Scientist: The target is acyl carrier protein, from Bacteria, used here as this chain: MSTSDTVRSILVSKVYVEVPINEMDDDAGLRDDFGVDSLGFVELRAQLEDTFGIEIEDDDFNADNFSTIANIVGYVDRVKNGDAVGAPSTAQNT
The binder starts as this 64-residue minibinder: MKSKEELKREVAKEYYKIIRPFYDFFGLSEKETEEEFVKKAVPYFKKHPEKFKLGLKKYLAENQ

In silico complex, binder last:
Amino acid sequence: MSTSDTVRSILVSKVYVEVPINEMDDDAGLRDDFGVDSLGFVELRAQLEDTFGIEIEDDDFNADNFSTIANIVGYVDRVKNGDAVGAPSTAQNT
Amino acid sequence: MKSKEELKREVAKEYYKIIRPFYDFFGLSEKETEEEFVKKAVPYFKKHPEKFKLGLKKYLAENQ
């Protein structure tokens, strides 16, 4: 599954967004268009970390990175490629 | 020794500290206090224990 497909799956199954996966525009706002609230964003952060084996810094848990599916995917891909600042992580692909 | 209820409160307090600066984006009211957020978050963690376990893991790693 692509990063985008995985993020959409998390939103439906763990965050309980009511929008069908095939109607989730990558540029739609998670808060304003999908109705994700503070607890939903907390869950999303935790699920992204567990699923992708990454560590999301508190400073990165913000509107710039979490506003849309496209922003989340871009952030996750940057962290997976080692572009995240100051966070040496253990490789966890297996 | 902390009960599961107390741990849920501690996890919620950590999240409040993170989300409070971005209250508008995360849907937290400007006037909502830590206690008001915790009061909502604890029942949520009871309904979704998987979500509590992930938050607890992060809380324990930061408070060793």
């Amino acid at each position: 599954m692509s990063t985008s497909d995985t993020v959409r799956s998390i939103l439906v199954s763990k965050v309980y967004v009511e929008v069908p996966i095939n109607e989730m525009d990558d540029d739609a706002g998670l808060r304003d268009d999908f109705g994700v609230d503070s607890l939903g964003f907390v869950e999303l952060r935790a699920q992204l970390e567990d699923t992708f084996g990454i560590e999301i810094e508190d400073d990165d848990f913000n509107a710039d990175n979490f506003s849309t599916i496209a922003n989340i995917v871009g952030y996750v891909d940057r962290v997976k490629n080692g572009d995240a600042v100051g966070a040496p992580s253990t490789a966890q692909n297996t | 020794m902390k009960s599961k209820e107390e741990l849920k409160r501690e996890v919620a307090k950590e999240y409040y500290k993170i989300i409070r600066p971005f209250y508008d984006f995360f849907g937290l009211s400007e006037k909502e206090t830590e206690e008001e957020f915790v009061k909502k978050a604890v029942p949520y963690f009871k309904k979704h224990p998987e979500k509590f376990k992930l938050g607890l893991k992060k809380y324990l790693a930061e408070n060793q």
Nothing here has been measured in a lab; the structures are predicted, and each effect is called from the prediction model's own scoring of the interface.
The first mutant carries F26K, in the loop after the binder's first helix, and F37Y, in its second helix. What do those two residues touch?

Colleague: Phe26 packs on the target's Ser38, Phe41 and Phe61, and its backbone hydrogen-bonds with the backbone of Ser38. Phe37 packs on the target's Leu39. With both mutations, predicted binding is weaker. The model doesn't settle on a trustworthy pose, so new contacts can't be read. A charged lysine probably suits the two target phenylalanines poorly, but the mutations came together and the blame can't be divided. The starting sequence remains the working design.

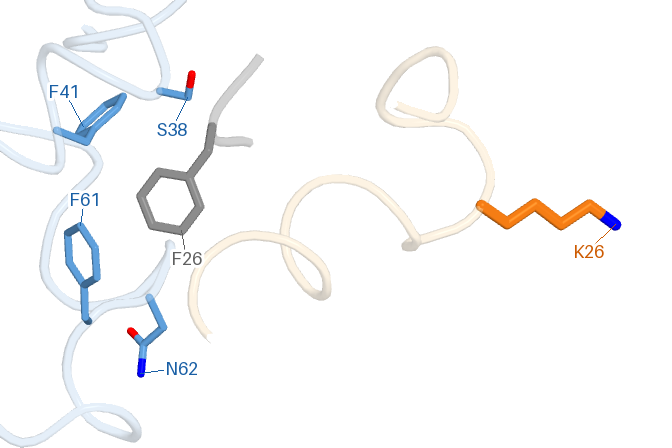
Close-up of F26K laid onto the earlier design's pose, with the old side chain gray, the new one orange and the target's Ser38, Phe41, Phe61 and Asn62 blue. The close-ups each come from a single predicted structure, whose polar contacts are dashed; only those that persist from model to model count as bonds in the text.

Scientist: Next is K51L, in the third helix. What does the lysine do there?

Colleague: Lys51's side chain hydrogen-bonds to the backbone of the target's Lys14 and packs on the target's Glu43. The mutant outperforms the working design in silico by a large margin, so K51L is carried forward. Leu51 now packs on the target's Val42 as well as Glu43, and the binder's His48 picks up a hydrogen bond to the Lys14 backbone. The likely gain is a nonpolar side chain against nonpolar Val42.

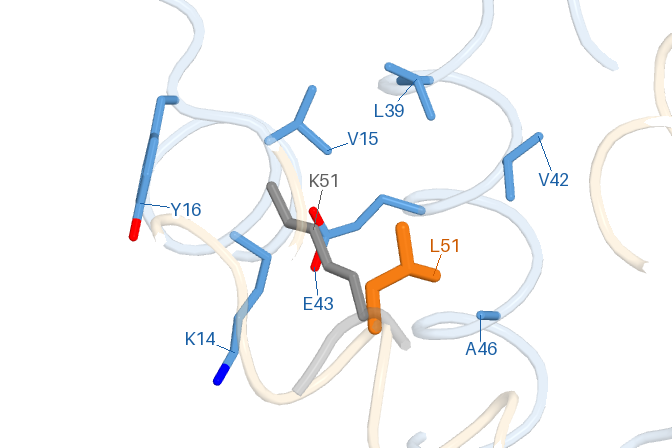
Close-up of K51L with the target's Lys14, Val15, Tyr16, Leu39, Val42, Glu43 and Ala46.

Scientist: Then M1S, at the start of the chain, together with F22N, in the loop after the first helix.

Colleague: Met1 has no steady contact with the target, while Phe22 packs on the target's Asn62. This pair is predicted to bind more tightly, a plain improvement, and both mutations join the working design. Ser1 still touches nothing. Asn22 keeps its packing on Asn62, and its side chain adds a hydrogen bond to the backbone of the target's Phe61. That polar match may explain the gain, though neither mutation was tried alone.

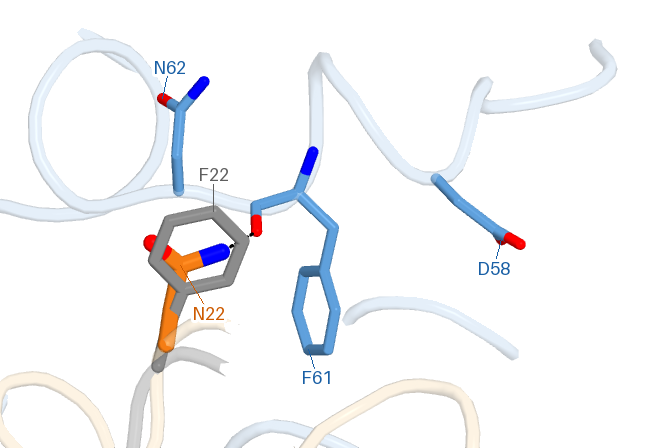
Close-up of F22N with the target's Asp58, Phe61 and Asn62.

Scientist: What about R20L, in the first helix, with G55E, in the third?

Colleague: Neither Arg20 nor Gly55 has a steady target contact. The double mutant comes out far behind in the prediction, so the working design stands. Leu20 finds no partner, and Glu55 only grazes the target's Val42 and Ala46. Asn22 also loses its hydrogen bond to Phe61. A charge beside two nonpolar side chains is a plausible problem, but this mutant can't separate the two mutations.

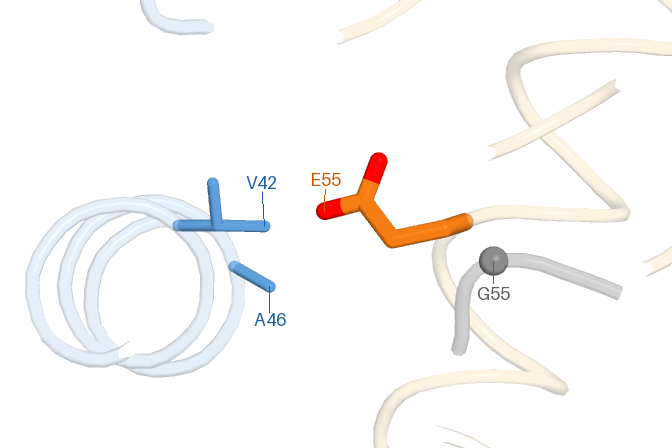
Close-up of G55E with the target's Val42 and Ala46.

Scientist: E14M and I19L, both in the first helix?

Colleague: Glu14 makes no steady contact. Ile19 packs on the target's Ser38, Val42 and Phe61. Predicted affinity is higher, again by a plain step, and the working design takes on both mutations. Yet Leu19 packs on the same three residues, Met14 touches nothing steadily, and a few contacts elsewhere disappear. The contacts don't explain the gain, and it can't be assigned to either mutation.

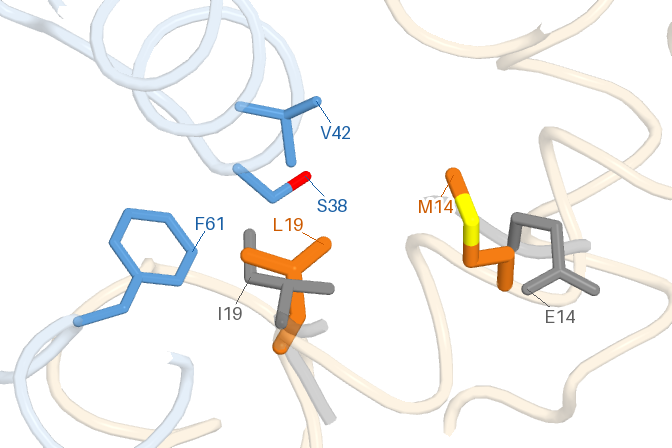
Close-up of I19L and E14M with the target's Ser38, Val42 and Phe61.

Scientist: Now G55E by itself, on this newer background.

Colleague: Gly55 still has no steady contact of its own. Alone, the mutation is predicted to bind much more weakly, and it is not kept. Glu55 again sits at the edge of the target's Val42 and Ala46 without packing properly, while Leu19 loses Ser38 and Asp24 loses its backbone hydrogen bond to the target's Arg31. So G55E is harmful in the model without R20L, which fits a charge being unwelcome by those nonpolar residues.

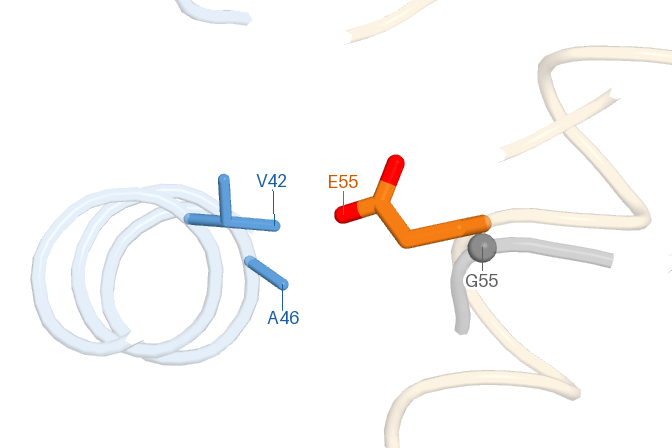
Close-up of G55E with the target's Val42 and Ala46.

Scientist: Y15I, in the first helix, plus E50R, at the third?

Colleague: Tyr15 packs on the target's Val42. Glu50 forms a salt bridge with the target's Lys14 and a hydrogen bond to its Gln47. The mutant underperforms in silico, and badly, leaving the working design unchanged. Ile15 still packs on Val42, but Arg50 places a positive charge close to positive Lys14. Swapping attraction for repulsion is a likely cost, though Y15I may contribute.

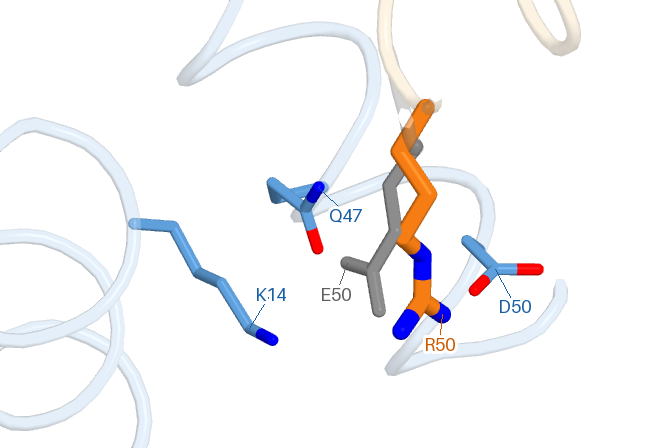
Close-up of E50R with the target's Lys14, Gln47 and Asp50.

Scientist: And E50H with L51H, neighbors in the third helix?

Colleague: Glu50 has the partners just described, Lys14 and Gln47; Leu51 packs on the target's Val42 and Glu43. Here too predicted binding is far weaker, and both mutations are dropped. His50 makes only marginal contact with the target's Lys14, Tyr16 and Glu43, and His51 keeps Glu43 but loses Val42. Losing an acid and a nonpolar side chain together fits the drop, without showing which matters more.

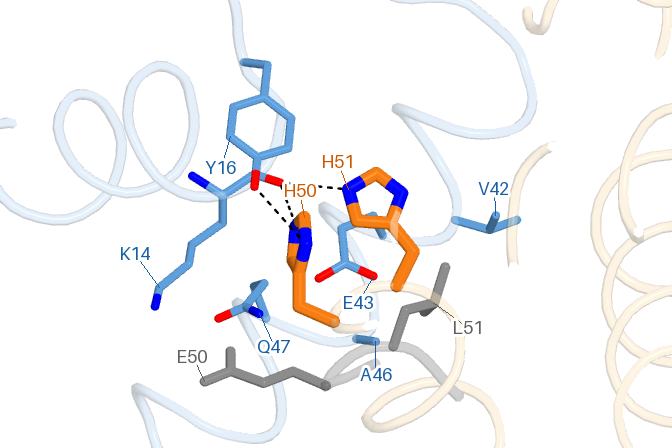
Close-up of L51H and E50H with the target's Lys14, Tyr16, Val42, Glu43, Ala46 and Gln47.

Scientist: Can we see Y15I alone?

Colleague: Yes, with Tyr15 starting from the same packing on Val42. The single mutant comes out behind in the prediction, plainly but less drastically than when paired with E50R. The working design keeps its tyrosine. Ile15 holds on to Val42, but elsewhere Tyr44 loses a hydrogen bond to the target's Glu43, and His48 loses its bond to the Lys14 backbone. Isoleucine lacks tyrosine's size and aromatic ring, which may be why the surroundings shift.

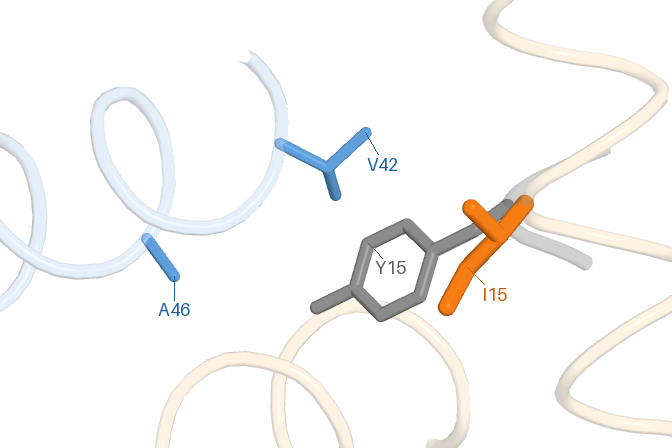
Close-up of Y15I with the target's Val42 and Ala46.

Scientist: S29P, in the loop before the second helix?

Colleague: Ser29 has no steady contact with the target. Predicted affinity is essentially unchanged, so the mutation isn't adopted. Pro29 touches nothing either, which fits a position that faces no part of the target.

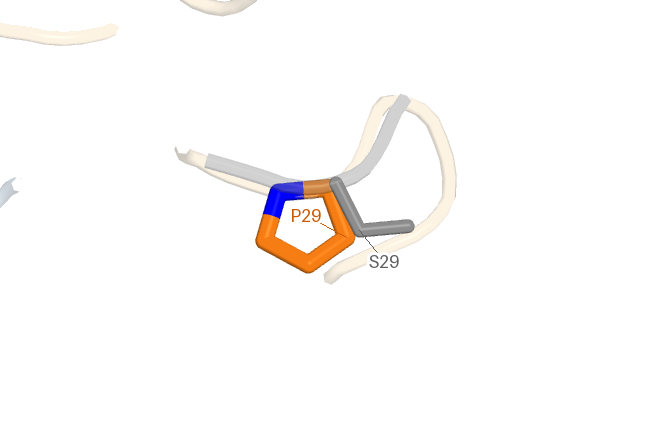
Close-up of S29P, with no target residue near enough to be drawn.

Scientist: K58L, in the third helix. Which target residue is nearby?

Colleague: Arg45, so Lys58 sits close to a like charge. Even so, the mutant is predicted to bind more weakly, a plain loss, and Lys58 stays. Leu58 has no steady target contact. Removing a like-charge pair might be expected to help, so the contacts leave this result unexplained.

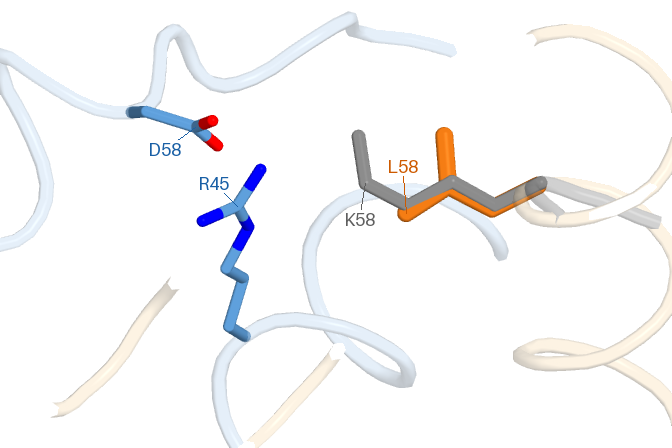
Close-up of K58L with the target's Arg45 and Asp58.

Scientist: L19A, in the first helix, and L51I, in the third?

Colleague: Leu19 packs on the target's Ser38, Val42 and Phe61; Leu51 packs on Val42 and Glu43. Together the mutations leave predicted binding far weaker, and the working design is retained. Ile51 keeps both of its partners, whereas Ala19 has only a faint touch on Val42 and Phe61. The smaller alanine is the likelier cause, but L51I isn't cleared, since it wasn't tested separately.

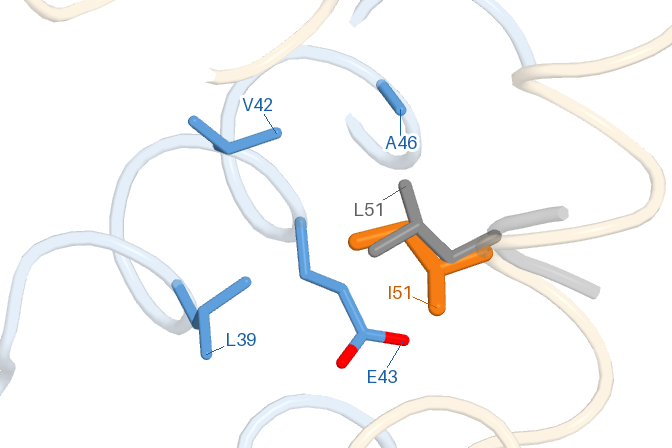
Close-up of L51I with the target's Leu39, Val42, Glu43 and Ala46.

Scientist: N22H, in the loop, with F37L, in the second helix?

Colleague: In the working design Asn22 packs on the target's Asn62, and Phe37 on its Leu39. This mutant falls far behind in silico and goes no further. Oddly, His22 still packs on Asn62 and Leu37 still packs on Leu39. The listed contacts don't account for so large a loss, nor say which mutation drives it.

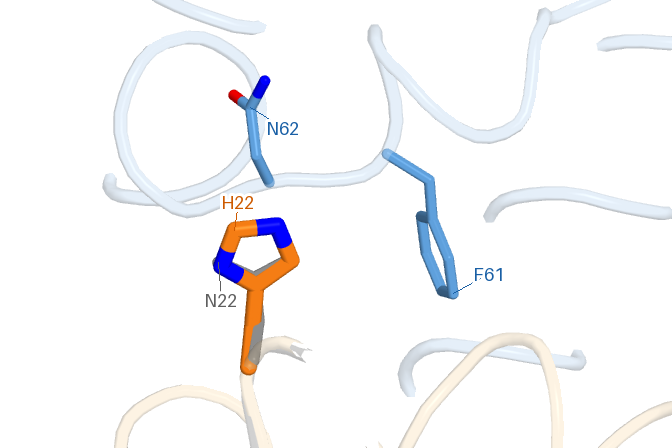
Close-up of N22H with the target's Phe61 and Asn62.

Scientist: N22Y, then, with K40R in the second helix?

Colleague: Asn22 has that same contact with Asn62, and Lys40 packs on the target's Leu39. The pair underperforms in silico, a plain loss, so neither mutation is carried forward. Tyr22 packs on both Phe61 and Asn62, and Arg40 trades Leu39 for a hydrogen bond to the target's Ser38. More contact at position 22 doesn't rescue the mutant, and the contacts don't say why.

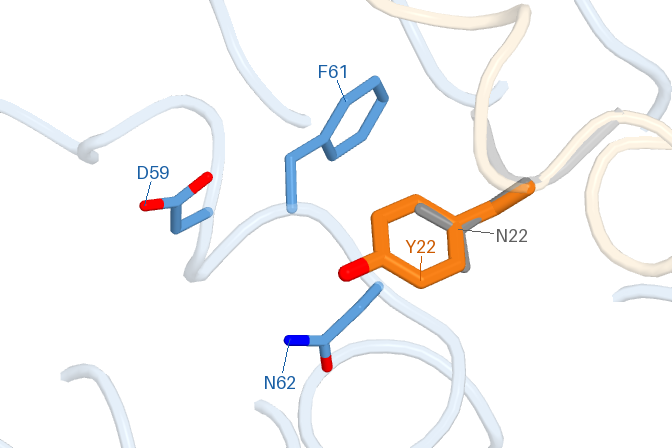
Close-up of N22Y with the target's Asp59, Phe61 and Asn62.

Scientist: F25V, in the loop, with K58A, in the third helix?

Colleague: Phe25 packs on the target's Phe41, Asn62, Ala63, Phe66 and Ser67, and its backbone hydrogen-bonds to Arg31. Lys58 is near Arg45. Predicted affinity is much lower, and the working design holds. Val25 keeps only Ala63, and Ala58 touches nothing steadily. Valine is probably too small to cover that surface, though K58A may add to the loss.

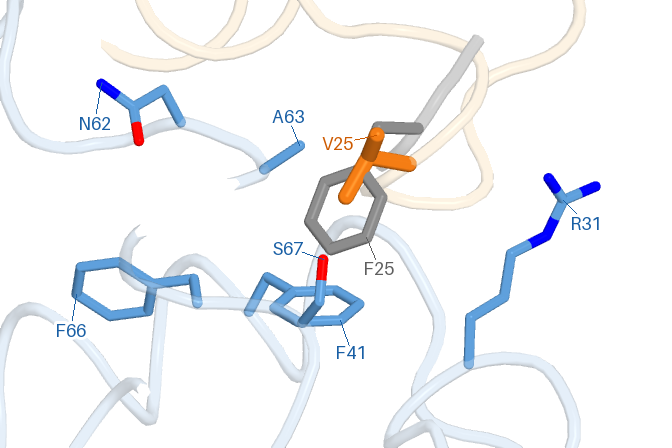
Close-up of F25V with the target's Arg31, Phe41, Asn62, Ala63, Phe66 and Ser67.

Scientist: And F25M at that same position?

Colleague: The starting contacts are the same broad set. This time predicted binding is about level with the working design, so the phenylalanine stays. Met25 still packs on Phe41, Ala63, Phe66 and Ser67, losing Asn62 and the backbone bond to Arg31. A larger nonpolar side chain seems to be enough here, aromatic or not.

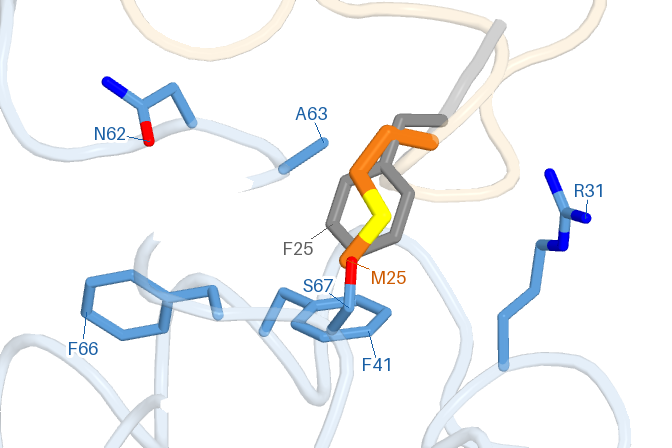
Close-up of F25M with the target's Arg31, Phe41, Asn62, Ala63, Phe66 and Ser67.

Scientist: So which design is the overall best?

Colleague: The one carrying K51L, M1S, F22N, E14M and I19L, predicted to bind far more tightly than the start: SKSKEELKREVAKMYYKILRPNYDFFGLSEKETEEEFVKKAVPYFKKHPELFKLGLKKYLAENQ

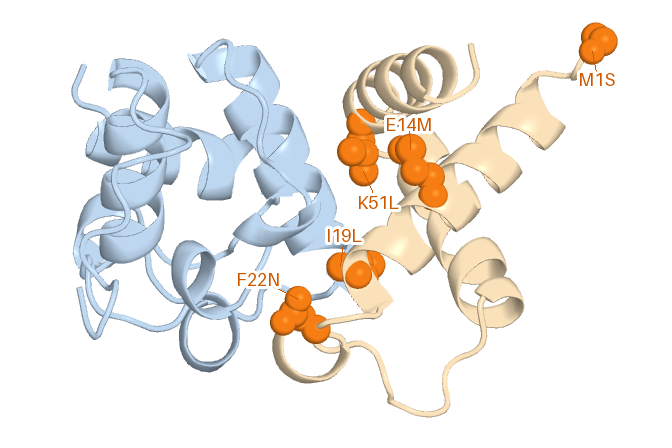
The whole final complex, target pale blue and binder pale orange, with the side chains that differ from the start as orange spheres.

Scientist: What does this target want from a binder?

Colleague: The predictions favor nonpolar side chains facing its nonpolar patches. Position 25 wants a large one, phenylalanine or methionine, over the target's Phe41, Ala63 and Phe66; valine came with a heavy loss, though alongside K58A. Leucine suits position 19, against Val42 and Phe61, and position 51, against Val42. Position 15 favors tyrosine over isoleucine. Phe26 and Phe37 look worth keeping, though their replacements were only tried in pairs.

Polar groups pay where they have a partner. Glu50 answers the target's Lys14, and both replacements fared badly, always in company. Asn22 beside Asn62 is the best choice seen, with the same caveat.

What to avoid is a charge at position 55, where glutamate fails even alone, and probably a positive one at 50. Lys58 is best left in place, for reasons the contacts don't reveal.